The target is an ACB domain-containing protein from Flavobacteriia: MSDDSLLKERFNKAVKLALEMDTLPPDIMLEFYAYYKQATKGDDFSFNANQEQDLRSSFKYNAWMQLRGISPKKAQKEYIKLVEKYTNQKIS

The starting binder was a 124-residue nanobody: EVQLVESGGGLVQPGGSLRLSCAASGFLDISYYSIGWVRRAPGKGEELVARLRAFFDITSYADSVKGRFTISADISKNTAYLQMNSLRVEDTAVYYCAKISITGRGSGIRYLYWGQGTLVTVSS

Backbone model:
Amino acid sequence: MSDDSLLKERFNKAVKLALEMDTLPPDIMLEFYAYYKQATKGDDFSFNANQEQDLRSSFKYNAWMQLRGISPKKAQKEYIKLVEKYTNQKIS
Amino acid sequence: EVQLVESGGGLVQPGGSLRLSCAASGFLDISYYSIGWVRRAPGKGEELVARLRAFFDITSYADSVKGRFTISADISKNTAYLQMNSLRVEDTAVYYCAKISITGRGSGIRYLYWGQGTLVTVSS
Repeated sequence: MSDDSLLKERFNKAVKLALEMDTLPPDIMLEFYAYYKQATKGDDFSFNANQEQDLRSSFKYNAWMQLRGISPKKAQKEYIKLVEKYTNQKIS
Repeated sequence: EVQLVESGGGLVQPGGSLRLSCAASGFLDISYYSIGWVRRAPGKGEELVARLRAFFDITSYADSVKGRFTISADISKNTAYLQMNSLRVEDTAVYYCAKISITGRGSGIRYLYWGQGTLVTVSS
């Protein structure tokens, strides 16, 4: 398997674990959202799946924008680290 | 504590559509945790068909329903939805909305709250 394929598999596992996590403080939840969007959409800040929630969308959009310039691959690695930290699990 | 109430079930012909609702209550809104839809057919075990964590903008679907079912939420109404399209007789089941969590490593997924369920019957 290539390194990119292994990273994608680890990222997909991290997403599934994030679906199962306990509630987190709002600032940590913004971090999870922001790195997920950077990992999947990069700097495409015009794309916003939560258009129906203007107030919450503003906080989430701003958190994502702060990651401008981080490559999707680096954001995938950072997302994996976040999930490992808050689940106390290693994703191999 | 979270309370979840399902609605929207009914009788529909194959190929039809239904939208199920899951009205949540509690001090944290539905975006702060994961919601899932689980179905149970007569004489069969349970199947987790869809999951959503709205704040993180992530979802997951069982292979049996991918492309036909869509989970979503309206945070302002504190309500999750399951849009079911292209329904088949095999989709006949009681559908439950649940808050999802894990019980620990190797223990699997745990459904913390079960509503009463809503019956979906797909028949000619």

The site was mostly helical. Target residues V15, A18, L19, M29, L30, F32, Y33 and Y36 offered a hydrophobic surface, with acidic E20 and D22 and basic K37, R56 and K60 alongside. The nanobody met that surface mainly through CDR2, the second of its three binding loops.

Every structure and change in binding below was computed, and none was checked by measurement. Numbering is sequential along each chain, with no antibody scheme, and residues are the binder's unless marked as the target's. Each variant was built on and compared with the working design, the best so far.

## Variant 1

The binder took L52I, R53L, D57E and I109T, and its predicted grip loosened sharply. No reliable bound structure emerged. R53 had hydrogen-bonded to the target backbone at A18, M21 and D22, which a leucine side chain cannot do. That makes R53L a plausible culprit, though it was not tested alone.

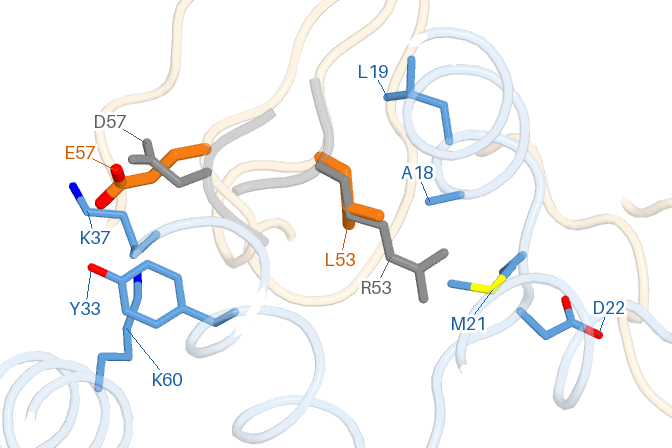
D57E and R53L near target A18, M21, D22 and K37, with old side chains gray, new ones orange and target residues blue. Each close-up shows one of several predicted models, with close polar atoms joined by dashes; the text follows the consensus of the predictions, so the two can differ.

## Variant 2

By the model's reckoning, the Y33K and D57Y variant was a far weaker binder, with no dependable position on the target. Binder Y33 had only grazed target T23, whereas D57 had formed a salt bridge with target K37. Trading that acid for a bulky, neutral ring may have been costly.

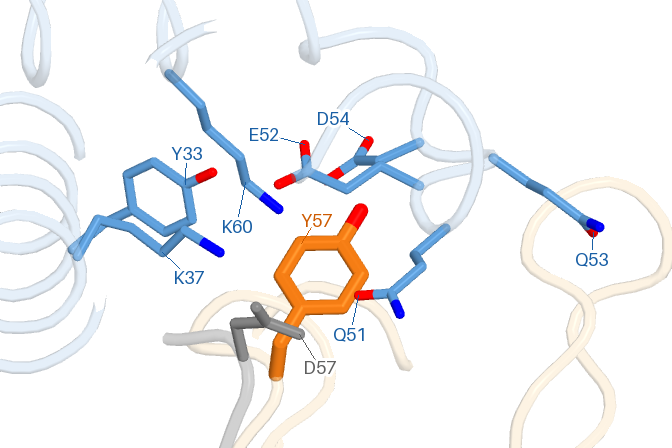
D57Y beside target Y33, K37 and K60.

## Variant 3

Carrying R51Q, F55M, I58M and R105K, the binder was expected to attach much less firmly, and its placement became uncertain. R51 had paired with target E20, while F55 and I58 had covered much of the hydrophobic surface. Losing a charge while making both packing residues more flexible probably disturbed too much at once.

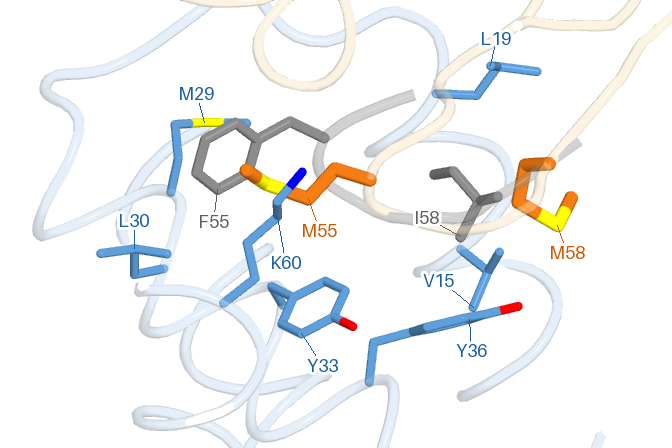
F55M and I58M among target V15, L19, M29, L30 and Y36.

## Variant 4

With S34A, D57E, I102L and R105S, predicted engagement remained about steady, so the starting design stayed. The longer E57 reached target K60 as well as K37, and L102 gained a backbone hydrogen bond with target E20. However, the bonds from S34 and R105 to the target backbone at L19 and N88 disappeared. Gains and losses may have cancelled.

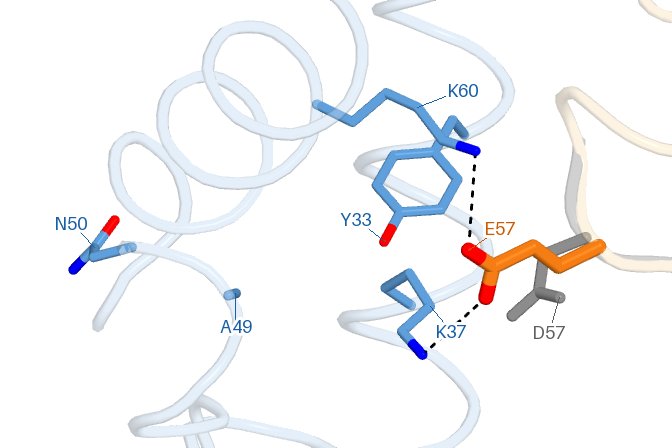
D57E with target Y33, K37 and K60.

## Variant 5

Swapping in F55M and F56V greatly loosened the modelled grip, leaving no trustworthy complex. F55 had rested against target M29, L30, Y33, R56 and K60, and F56 against target A18, M29 and F32. A flexible methionine and a small valine probably could not replace those broad rings.

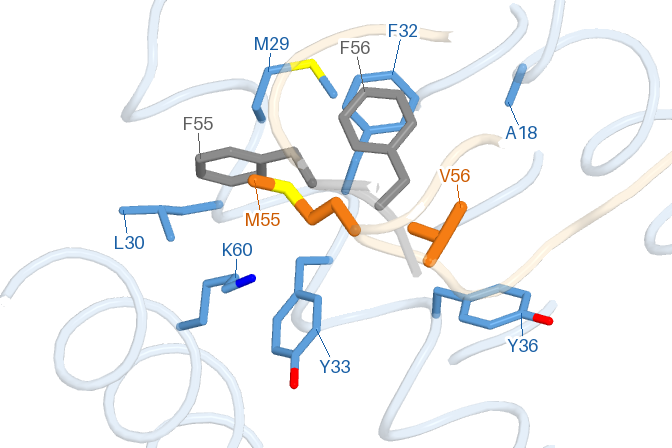
F55M and F56V among target A18, M29, L30, F32 and Y33.

## Variant 6

The D57E and I102L variant was computed to be a stronger binder and became the working design. E57 again bridged target K37 and K60, and the L102 backbone bonded to that of target E20. The only difference from variant 4 was keeping S34 and R105, which suggests that replacing one or both had offset the benefit.

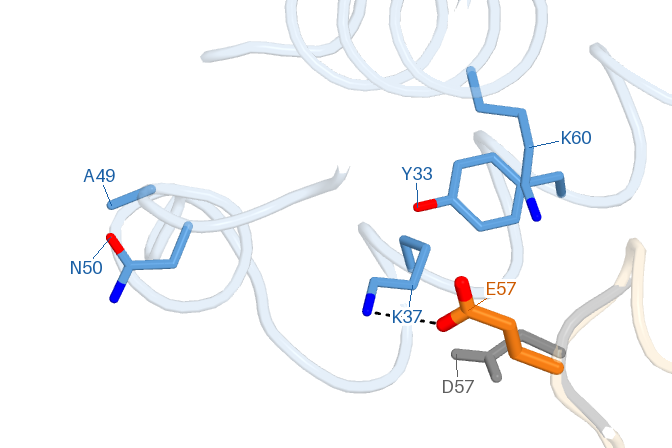
D57E near target K37, K60 and Y33.

## Variant 7

Carrying R51K and I109T, the binder was predicted to attach more firmly, and both swaps were kept. K51 preserved the packing on target L19 and the salt bridge with target E20. T109 lost its contact with that glutamate, while Y32 settled against target T23. These small shifts do not clearly explain the gain.

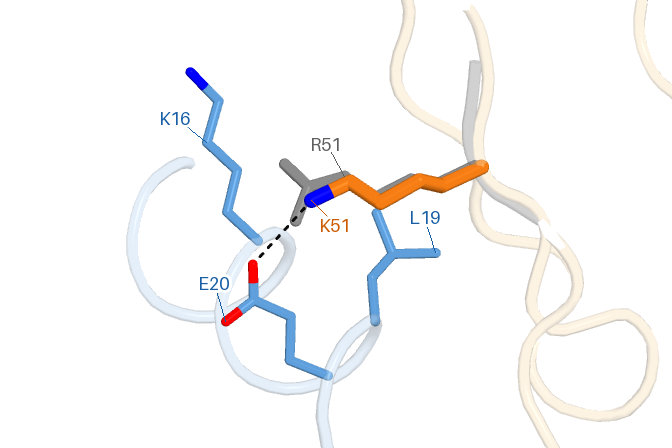
R51K beside target K16, L19 and E20.

## Variant 8

With E57D and I100L, modelled engagement faded. The shorter aspartate still paired with target K37 but no longer reached K60, and L100 lost the packing I100 had made on target E20. This fits the idea that reach matters at position 57, although the two swaps cannot be separated here.

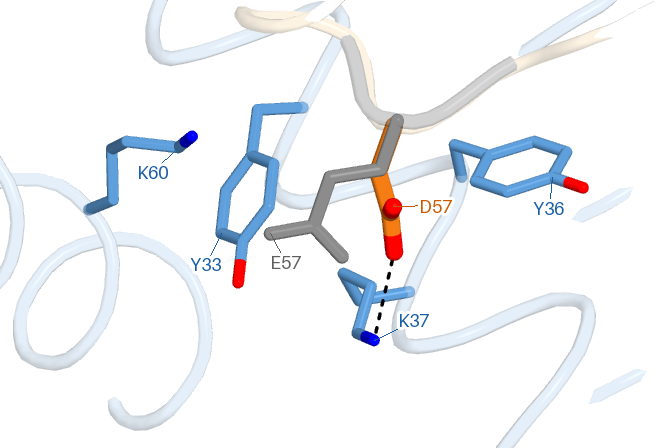
E57D with target Y33, Y36, K37 and K60.

## Variant 9

The binder was altered by S31A and Y33F, and its predicted grip loosened. A31 gave up a hydrogen bond to target R56, while F33 stayed at the fringe of target T23. Neighbouring Y32 shifted from target T23 to R56, forming a hydrogen bond of its own, so the contacts leave the cause unclear.

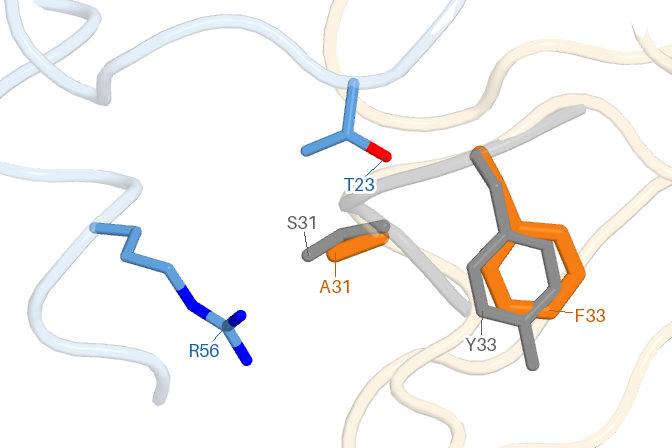
S31A and Y33F near target T23 and R56.

## Variant 10

By the model's reckoning, the F56I and R110Q variant bound more weakly. I56 kept contact with target F32 but lost A18 and M29, and neighbouring F55 came off target Y33. Position 110 had no lasting contact before or after, so the smaller side chain at 56 is the likelier cause.

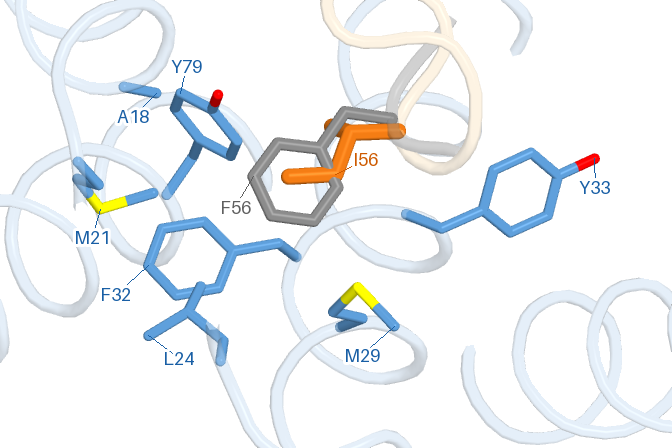
F56I among target A18, M29, F32 and Y33.

## Variant 11

Carrying L28S and S31W, the binder was expected to attach less firmly. Position 28 had little contact to lose. W31 exchanged a hydrogen bond for packing against target R56 and K60, while F55 lost target R56 and Y32 lost its packing on target T23. The large indole may have crowded its neighbours.

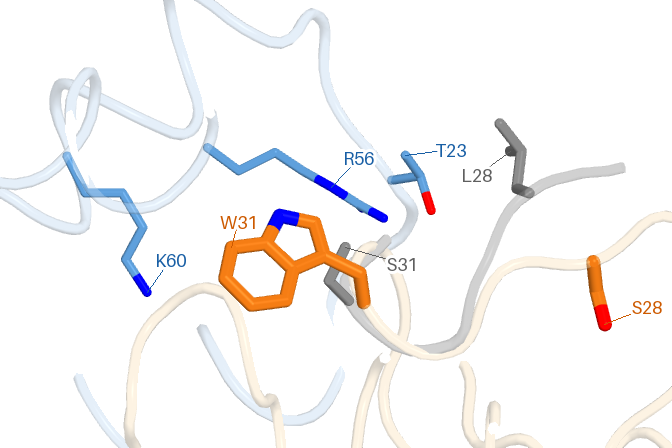
S31W and L28S near target T23, R56 and K60.

## Variant 12

With Y32L and I58V, predicted engagement fell steeply, and the binder found no convincing place on the target. Y32 had touched target T23 and M29, and I58 target V15, A18, L19 and Y36. Shrinking both side chains may have left gaps in separate parts of the interface.

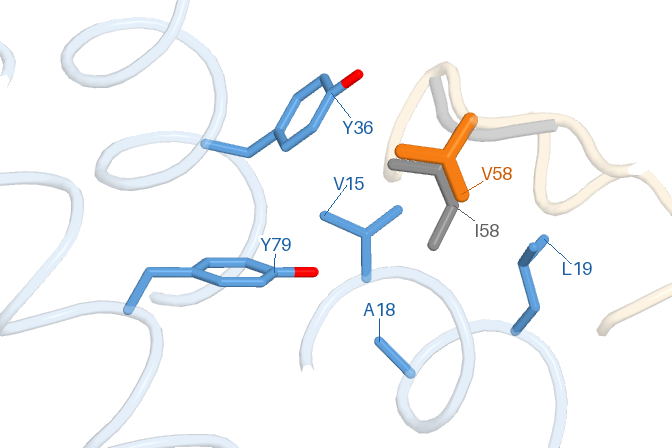
I58V among target V15, A18, L19 and Y36.

## Variant 13

The binder took S31G, Y33D, I100L and T103G, and its computed grip tightened. All four entered the working design. D33 hydrogen-bonded to target T23, which the tyrosine had only brushed. G31 lost its bond to target R56, L100 eased away from target E20, and position 103 remained out of contact.

Elsewhere, Y32 moved from target T23 to R56, K51 packed against target E20, and R53 gained packing on target L19 while losing its bond to target D22. The benefit may lie in this wider rearrangement.

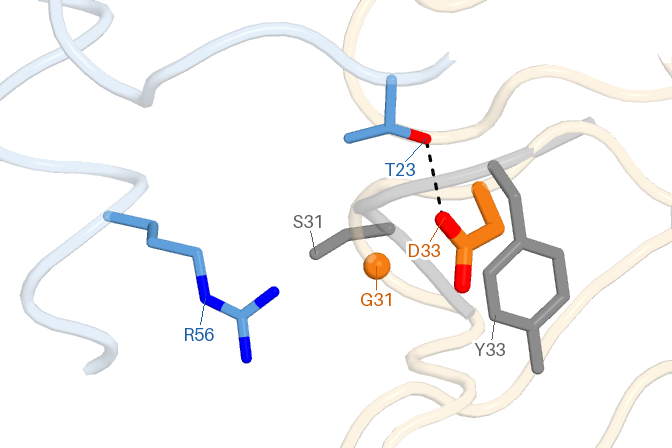
S31G and Y33D near target T23 and R56.

## Variant 14

The D33Y and F56W variant was modelled as a weaker binder. W56 reached target L24 and bonded to the backbone of target M29, but lost target M21. Position 33 lost its hydrogen bond to target T23, and R53 lost its bonds to target A18 and T23. Disrupting that polar network may have outweighed anything the larger ring added.

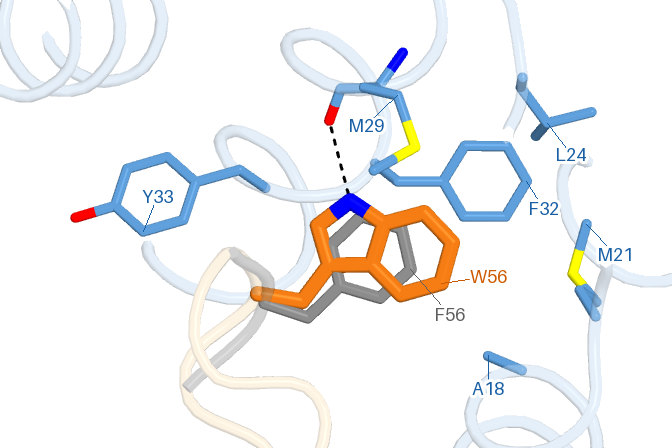
F56W among target A18, L24, M29, F32 and Y33.

## Variant 15

Carrying F55L and I58K, the binder was predicted to attach far less firmly, with no credible bound arrangement. The swaps removed the broadly packed F55 ring and put a charge where I58 had met target V15, L19 and Y36. Burying lysine without an acidic partner is usually expensive, and either swap could have contributed.

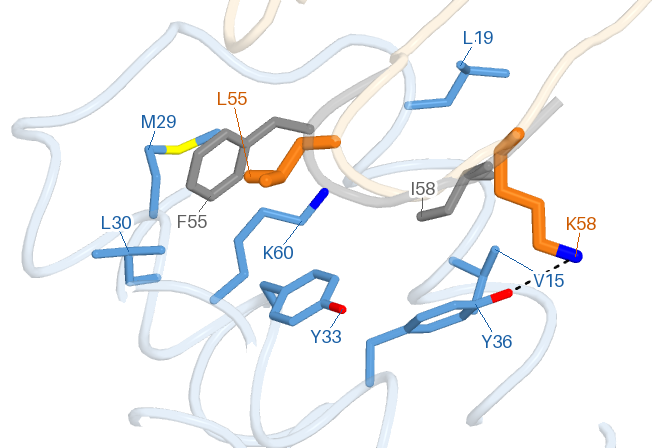
F55L and I58K among target V15, L19, M29, L30 and Y36.

## Variant 16

With Y32N and R53F, computed engagement dropped sharply. F53 packed against target L19, M21 and M29 but could not replace arginine's hydrogen bonds to target A18, M21 and T23. N32 gained a backbone bond to target T23 while giving up packing on target M29 and R56. The new contacts seem to have been poor substitutes.

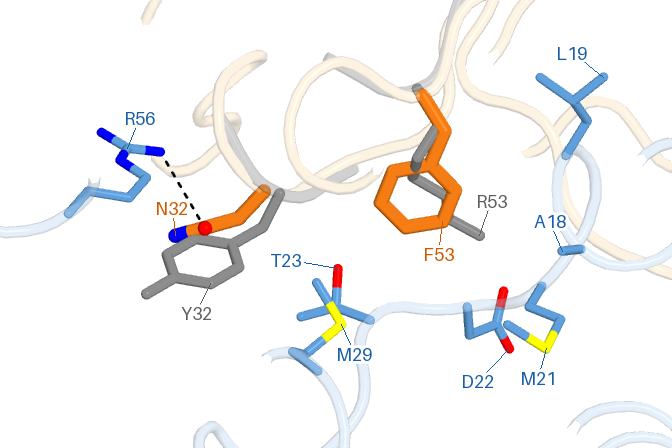
R53F and Y32N near target A18, M21, T23, M29 and R56.

## Variant 17

Swapping in E57A and T59Y loosened the predicted grip. Alanine lost the salt bridges to target K37 and K60, along with the hydrogen bond and packing on target Y33. Position 59 only skimmed target L19 in either form, which points to the missing glutamate as the probable cause.

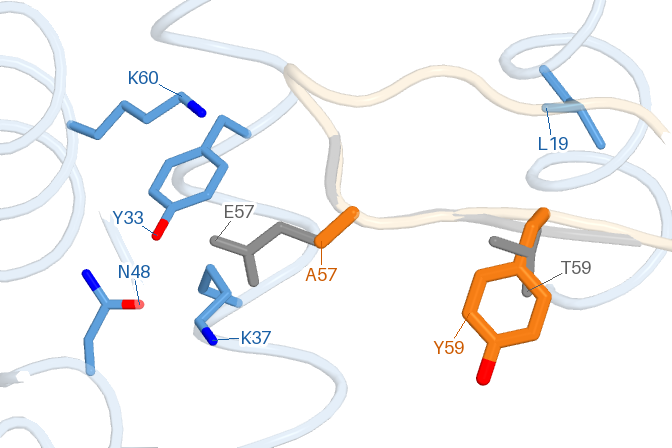
E57A and T59Y near target L19, Y33, K37 and K60.

## Variant 18

By the model's reckoning, the Y32Q and R53H variant was a weaker binder. H53 stayed against target L19 but made none of arginine's hydrogen bonds. Q32 traded packing on target M29 and R56 for a backbone bond to target T23. A new salt bridge between K99 and target D22 apparently did not compensate.

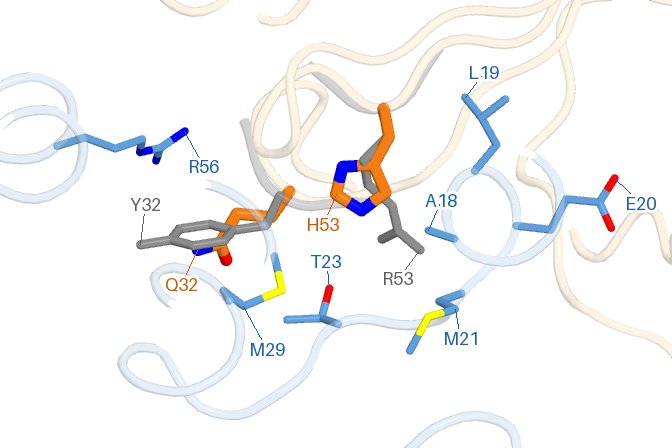
R53H and Y32Q near target A18, L19, M21, T23 and M29.

## Variant 19

Carrying Y32M and I58L, the binder was expected to attach more firmly, and it became the working design. M32 kept packing on target M29 and R56, and L58 on target V15, L19 and Y36. S34 gained contact with target E20 and R53 bonded to the backbone of target L19, though F55 lost target Y33. The swapped positions kept the same partners, so a better fit of shape is only an inference.

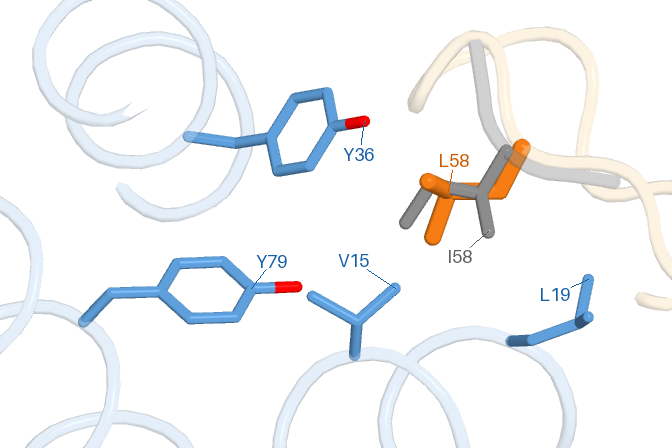
I58L among target V15, L19, Y36 and Y79.

## What the predictions favor

Variant 19 was the best design overall, predicted to bind far better than the start: EVQLVESGGGLVQPGGSLRLSCAASGFLDIGMDSIGWVRRAPGKGEELVAKLRAFFELTSYADSVKGRFTISADISKNTAYLQMNSLRVEDTAVYYCAKLSLGGRGSGTRYLYWGQGTLVTVSS

It carried S31G, Y32M, Y33D, R51K, D57E, I58L, I100L, I102L, T103G and I109T, and its interface was modelled with confidence.

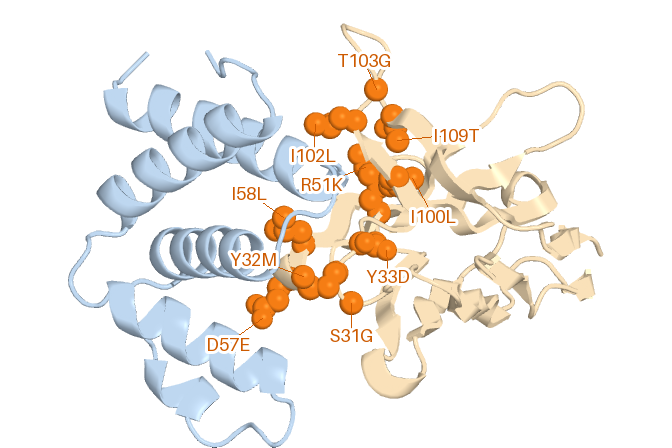
The final complex, with the target pale blue, the binder pale orange and side chains that differ from the start as orange spheres.

The predictions favor a hydrophobic core built on CDR2: phenylalanines at 55 and 56 around target M29, and leucine at 58 against target V15, L19 and Y36. Beside it, they favor arginine at 53 to donate hydrogen bonds to the target backbone, glutamate at 57 to span target K37 and K60, and a positive charge at 51 for target E20.

The other loops gave support. In CDR1, D29 paired with target R56, M32 packed on target M29, D33 bonded to target T23, and S34 bonded to the backbone of target L19. In CDR3, S101 bonded to target D22, L102 lay against target L17, E20, M21 and T87, and T109 ended up bonding to target E20.

Because swaps always came in groups, these preferences remain inferences. The modelled outcomes argue against shrinking the rings at 55 and 56, enlarging 56 or 31 to tryptophan, putting a charge at 58, shortening or removing the acid at 57, and trading the hydrogen bonds of R53 for hydrophobic packing.